A phenylalanine sits on a helix of this target, a greasy ring with acidic residues for neighbours, and a binder must suit both. The target is an Hpt domain-containing protein from a Leptospiraceae bacterium; Hpt domains relay phosphoryl groups in bacterial signalling. The binder is a nanobody, numbered straight along its chain. Every structure and every verdict here is computed, not measured at the bench.

Target sequence: MGDLTSIIDPVKMEELRKLGGDTNEFLLELLNNYQSRFAELITEIEGHHNAGNLDGLRRSVHSLKGATVSLGLLNISRIIKDLDAEVKQANVDNVETSIKAMRDLEPELLELIAALQ
Starting nanobody: QVQLVESGGGLVQAGGSLRLSCAASGRTISTDAVGWFRQAPGKEREFVAAIRGRGGRTYYADSVKGRFTISRDNAKNTVYLQMNSLKPEDTAVYYCAALVVRTTPDGMELYQFYWGQGTQVTVSS

The two are predicted to dock like this:
Amino acid sequence: MGDLTSIIDPVKMEELRKLGGDTNEFLLELLNNYQSRFAELITEIEGHHNAGNLDGLRRSVHSLKGATVSLGLLNISRIIKDLDAEVKQANVDNVETSIKAMRDLEPELLELIAALQ
Amino acid sequence: QVQLVESGGGLVQAGGSLRLSCAASGRTISTDAVGWFRQAPGKEREFVAAIRGRGGRTYYADSVKGRFTISRDNAKNTVYLQMNSLKPEDTAVYYCAALVVRTTPDGMELYQFYWGQGTQVTVSS
Repeated sequence: MGDLTSIIDPVKMEELRKLGGDTNEFLLELLNNYQSRFAELITEIEGHHNAGNLDGLRRSVHSLKGATVSLGLLNISRIIKDLDAEVKQANVDNVETSIKAMRDLEPELLELIAALQ
Repeated sequence: QVQLVESGGGLVQAGGSLRLSCAASGRTISTDAVGWFRQAPGKEREFVAAIRGRGGRTYYADSVKGRFTISRDNAKNTVYLQMNSLKPEDTAVYYCAALVVRTTPDGMELYQFYWGQGTQVTVSS
């Protein structure tokens, strides 16, 4: 297995692997569920932003933050943590930039999933 | 907030049996993943057994397969580890761990990991 410590927290990864019996099957299930919903939620965040729906934006950003952080996904977490703090203060200036940055990280997420097959 | 409490540890002679319990409070964990880990003095913590709520699959470390059985009682919100044919090398502090899955209104899953305090198992020759 390649060095994935720049993508996912190795402590979180090992804990999830161990509960799946020292195989990648369970961790892959969790990451596949995340990857599928990640793309959909990004689109929903974009929709809320474009509609000026600040309440929907805050909720969806916070949900993505929680899921991302709980799986230990390092690079997406850095972006979504900042965005969550900004939208809490009704600062929407960086929403489009943050969406693009997170979308640009989807190949890294797919790379992680592929490496664990 | 979930709290995990292990019980059932103790001193037993080689060849004997013990049953460990991991009782959860705060929420139902029957749909979550629950496992047992152990740590002997001076060694790294190692996986022993796990039971996944989704699918109900069980997993065992090679060193305990055939001797240990993990199970759950959903009514009591408790996971058990039945340990038979115990050997001195099974001596360790045994920890229960649970991965609790929550779903947000937006359909994202949150994963929260909890550890129990540990219970000592000592197997004498």

The phenylalanine is target F26, flanked by E25 and E29. In the starting model, binder A33, R52 and L99 meet it. Further along, the third loop (CDR3) lays M108 among target Y34, R37, L41, L64 and A67, while D106 forms a salt bridge with target R59. Each variant below is compared with the working design, the best so far.

### Positions 52 and 113

Q: What happens with R to T at position 52, in CDR2, and F to V at position 113, late in CDR3?

A: The pair is predicted to be harmful, so the working design stays. R52 had packed on target F26 and paired with E29; T52 hardly reaches E29. V113 keeps L19 but loses E15, and the whole pose shifts. A likely factor is the lost positive charge beside an acidic residue, though the two mutations aren't separated.

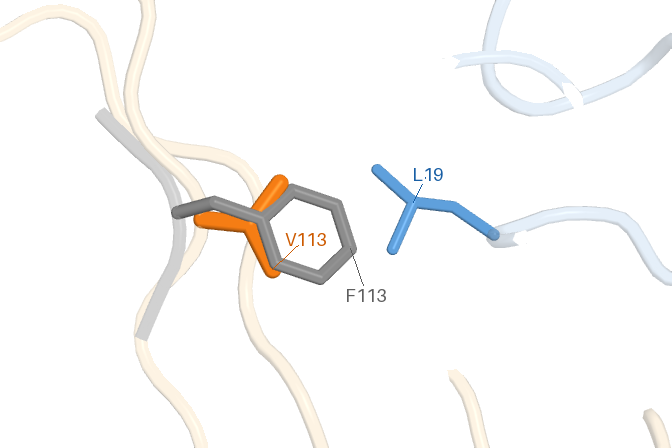
F to V at position 113, old side chain gray and new one orange, near target L19 in blue. Here and below, any dashes link polar atoms that lie close in one sampled model; the text goes by what most predictions agree on, which may be fewer bonds.

### Positions 33, 59 and 113

Q: What do A to N at position 33 (CDR1), Y to I at position 59 (CDR2) and F to V at position 113 do together?

A: Predicted binding is essentially unchanged, and nothing is carried forward. N33 trades F26 for packing and a side-chain hydrogen bond to the backbone of target L19. I59 keeps G21 but drops G20, and V113 still touches E15 and L19. Gains and losses may simply balance.

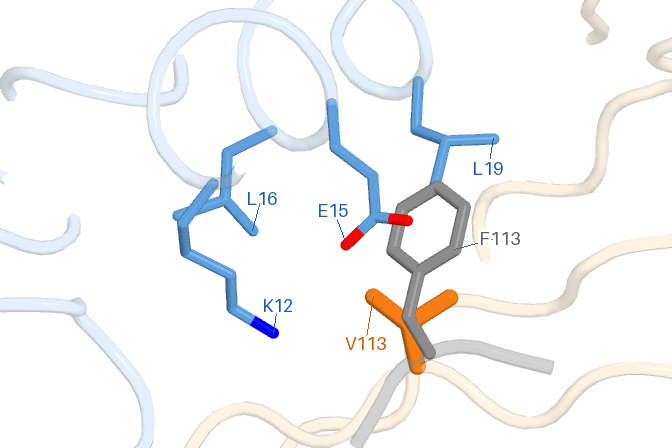
F to V at position 113, with target K12, E15, L16 and L19.

### Positions 108 and 110

Q: How does the tip of CDR3 take M to E at position 108 and L to K at position 110?

A: Poorly: the modelled interaction gets weaker, and the working design stands. M108 had filled a mostly greasy pocket of Y34, R37, L41, L64 and A67. E108 lands on H62 and G66 instead, K110 only grazes G66 and S70, and the pose shifts. A charged side chain probably makes a poor stand-in for methionine there.

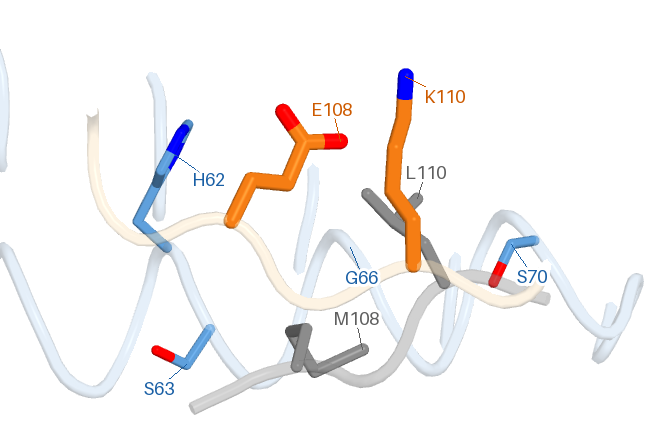
M to E at position 108 and L to K at position 110, with target H62, S63, G66 and S70.

### Positions 57, 108 and 110

Q: And R to K at position 57 (CDR2), with M to E at position 108 and L to E at position 110?

A: This variant is predicted to be strongly harmful and is dropped. The model finds no placement it trusts, so there are no new contacts to read. What was at stake is clear: R57's salt bridge with target E25, M108's pocket and L110's packing on G66. K57 keeps its positive charge, so the two new acids on a largely nonpolar surface are the likelier problem.

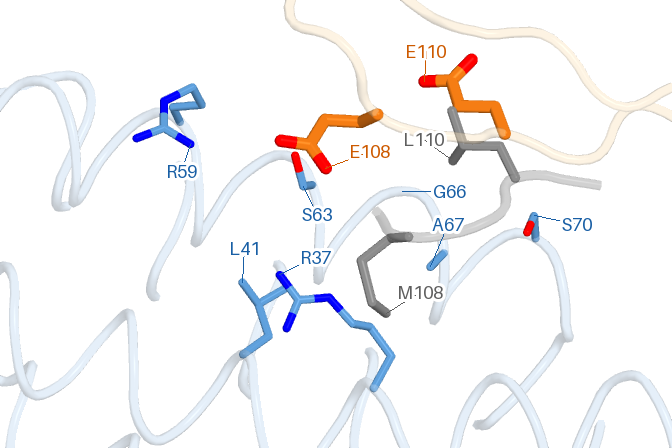
M to E at position 108 and L to E at position 110, near target R37, L41, R59, S63, G66, A67 and S70.

### Positions 35 and 111

Q: Can the interface hold G to K at position 35, at the end of CDR1, and Y to W at position 111 in CDR3?

A: Predicted binding is sharply reduced, again without a trustworthy pose, and the working design is kept. G35 had only brushed target L19, while Y111 packed on L30 and L71 and made a backbone hydrogen bond to S70. Both mutations add bulk, which may be hard to fit, but the result can't be pinned on either.

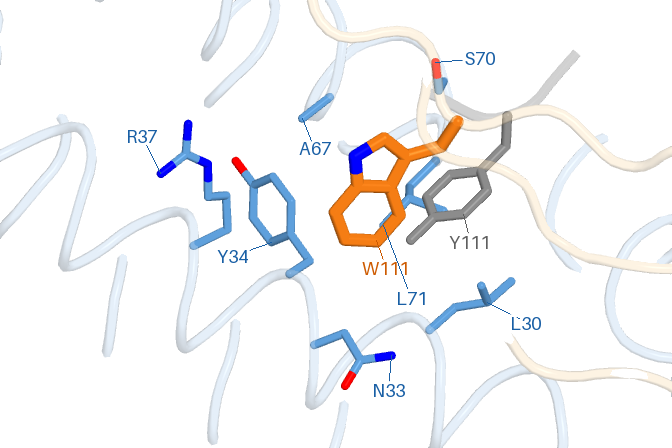
Y to W at position 111, with target L30, N33, Y34, R37, A67, S70 and L71.

### Positions 110 and 113

Q: What follows from L to T at position 110 and F to L at position 113?

A: The modelled interaction gets stronger, and both mutations join the working design. T110 packs on target G66 and A67, where L110 touched G66 alone. L113 keeps E15 but gives up L19. Elsewhere, R52 gains a salt bridge with E25 and Y111 adds packing on S70. The extra charge pairing may help, though neither mutation can be credited alone.

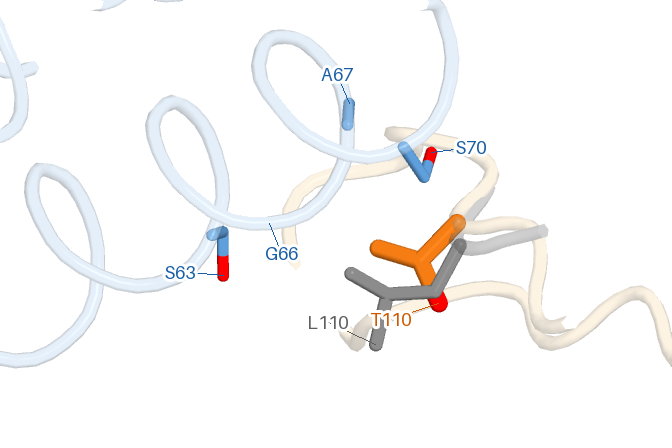
L to T at position 110, with target S63, G66, A67 and S70.

### Positions 108 and 109

Q: Would aromatic rings, M to F at position 108 and E to Y at position 109, serve the CDR3 tip?

A: They are predicted to be harmful, and the working design stays. Locally the contacts look healthy: F108 keeps the pocket and adds L64, while Y109 packs on L30 and N33 and replaces E109's hydrogen bond to N33 with a backbone one. But A33 loses F26 and T104 loses S63. The added bulk may cost more at a distance than it earns nearby.

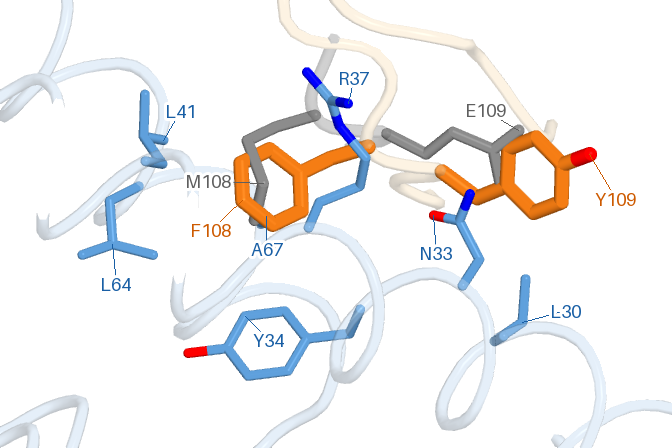
M to F at position 108 and E to Y at position 109, with target L30, N33, Y34, R37, L41, L64 and A67.

### Positions 32, 110 and 111

Q: What do D to A at position 32 (CDR1), T to K at position 110 and Y to F at position 111 bring?

A: Predicted binding is reduced, and none of the three is kept. Position 32 has no steady target contact before or after, and F111 retains every contact Y111 had. K110 keeps G66 but loses A67. A long, charged lysine may suit that small patch less well than threonine, but the mutations came together.

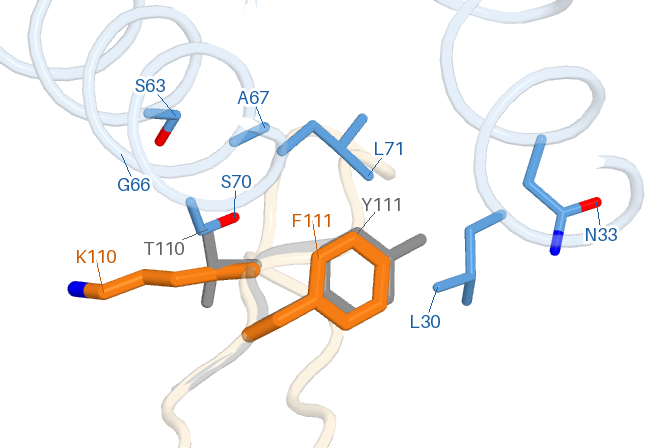
Y to F at position 111 and T to K at position 110, with target L30, N33, S63, G66, A67, S70 and L71.

### Positions 32 and 104

Q: How do D to E at position 32 and T to N at position 104, early in CDR3, fare?

A: The modelled interaction gets weaker, so the working design is unchanged. The new side chains do find partners: E32 packs on target F26, and N104 adds a hydrogen bond to S63. Meanwhile R52 loses its salt bridge with E25, and D106 loses its packing on S63. That missing charge pair could outweigh the local gains.

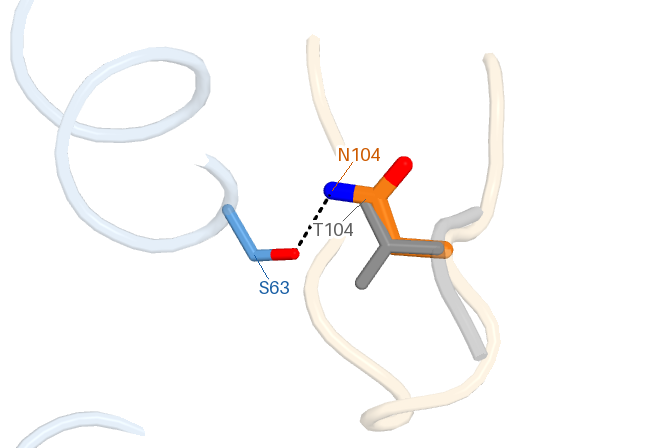
T to N at position 104, beside target S63.

### Positions 59, 97 and 105

Q: What changes with Y to I at position 59, A to F at position 97 and P to Q at position 105, the last two in CDR3?

A: The trio is predicted to be helpful and is carried forward whole. I59 barely meets target G20, where Y59 had packed on G20 and G21. F97 now packs on L19, which A97 only brushed, and Q105 reaches R59. F47 and L113 also settle on L19. A large greasy ring against leucine is a plausible source of the gain, though the credit is shared.

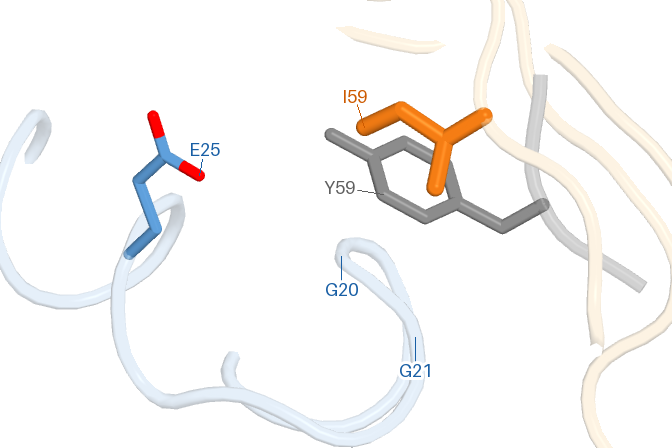
Y to I at position 59, with target G20, G21 and E25.

### Positions 97 and 102

Q: What if position 97 goes back, F to A, alongside R to T at position 102?

A: Predicted binding is reduced, and F97 stays. A97 hardly touches target L19, and L113 loses that leucine too. Position 102 has no steady target contact with either residue. The loss of greasy surface at 97 is therefore the likelier cause, without being proven.

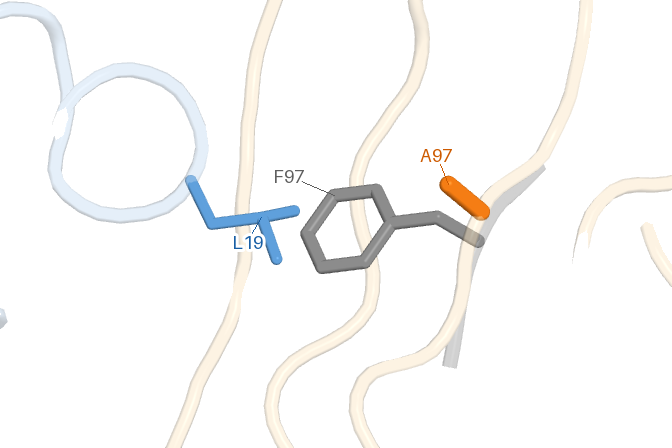
F to A at position 97, next to target L19.

### Positions 59, 99 and 111

Q: Does the interface accept I to L at position 59, L to T at position 99 and Y to F at position 111?

A: This variant is predicted to be strongly harmful, with no dependable pose, and is set aside. L99 had packed on target L16, L19 and F26, all greasy. Threonine is smaller and more polar, so it probably fills that spot less well, but three mutations changed at once.

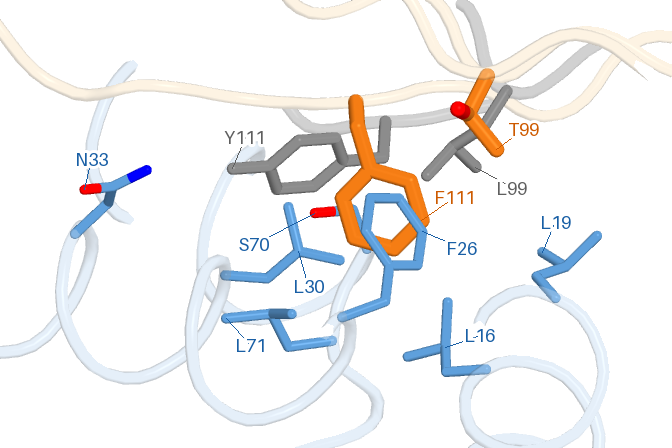
Y to F at position 111 and L to T at position 99, with target L16, L19, F26, L30, N33, S70 and L71.

### Positions 31 and 101

Q: What do T to D at position 31 (CDR1) and V to S at position 101 (CDR3) do?

A: The modelled interaction gets stronger, and both are carried forward. The contacts don't explain why. Neither position steadily touches the target before or after, D32 and R52 lose their packing on F26, and binder D62 ends up near target D22, a like charge.

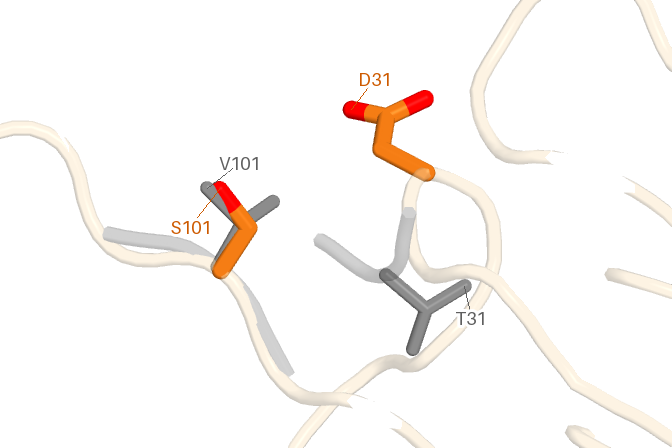
T to D at position 31 and V to S at position 101, with no target residue close enough to be drawn.

### Positions 110, 111 and 113

Q: How does a greasier CDR3 end fare, with T to F at position 110, Y to L at position 111 and L to F at position 113?

A: Predicted binding is sharply reduced, and the working design holds. F110 keeps G66 and A67. L111 keeps L30 and the backbone hydrogen bond to S70 but swaps L71 for L16, while F113 loses L19. Farther off, F37 lets go of K18 and L19, and A33 of F26. Leucine lacks tyrosine's broad ring, which may matter, but the mutations can't be told apart.

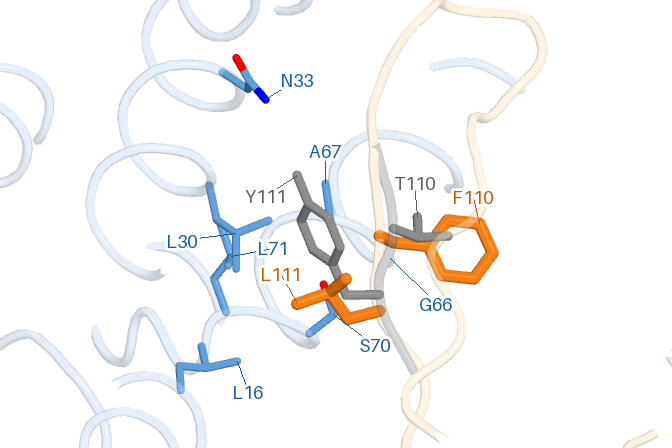
Y to L at position 111 and T to F at position 110, with target L16, L30, N33, G66, A67, S70 and L71.

### Positions 52 and 99

Q: Can R to F at position 52 and L to V at position 99 work against the F26 helix?

A: The pair is predicted to be strongly harmful and isn't kept. F52 packs on E25, F26 and E29, but the salt bridges R52 made with both glutamates are gone. V99 holds only F26, where L99 also reached L16, L19 and L30. The pose shifts as well. An uncharged ring can't replace arginine's pairing with two acids, a probable part of the loss.

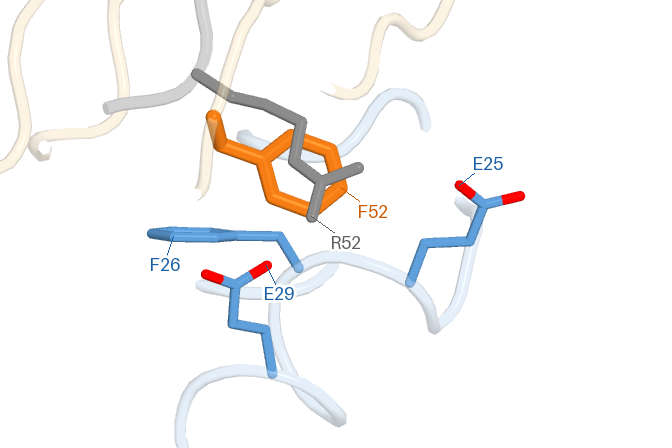
R to F at position 52, with target E25, F26 and E29.

### The design that comes out

The overall best is the working design after D31 and S101 joined it. It also carries I59, F97, Q105, T110 and L113, and its predicted binding is far better than the starting nanobody's.

Final nanobody: QVQLVESGGGLVQAGGSLRLSCAASGRTISDDAVGWFRQAPGKEREFVAAIRGRGGRTIYADSVKGRFTISRDNAKNTVYLQMNSLKPEDTAVYYCFALVSRTTQDGMETYQLYWGQGTQVTVSS

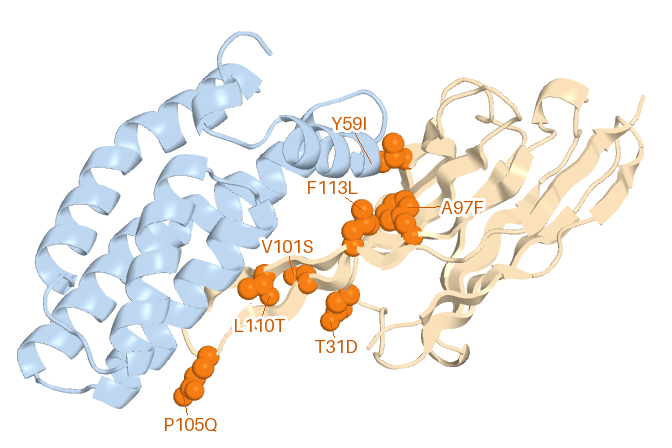
The whole final complex, target pale blue and binder pale orange, with the side chains that differ from the start as orange spheres.

### What this target wants

The predictions favor a positive charge at position 52, facing target E25 and E29; both uncharged replacements came in weaker variants. They favor greasy side chains at 97, against L19, and at 99, among L16, L19, F26 and L30, where smaller residues did poorly. Position 108 is best left as methionine: glutamate fared badly twice, and phenylalanine came in a weaker variant despite good local contacts.

Next to G66 and A67, threonine at 110 looks like the safe choice, since lysine, glutamate and phenylalanine all came in losing company. Tyrosine at 111 is worth keeping, as no variant replacing it improved, though phenylalanine there preserved the contacts. Position 113 is more forgiving: leucine sits in the best design, and valine was once harmless. D106, with its salt bridge to R59, was never varied, so its importance is only inferred.

Above all, avoid acids at 108 and 110, and avoid trading away the charge at 52. Most mutations were tried in groups, so these are leanings rather than rules, and the gain that came with D31 and S101 is a reminder that contacts don't explain everything.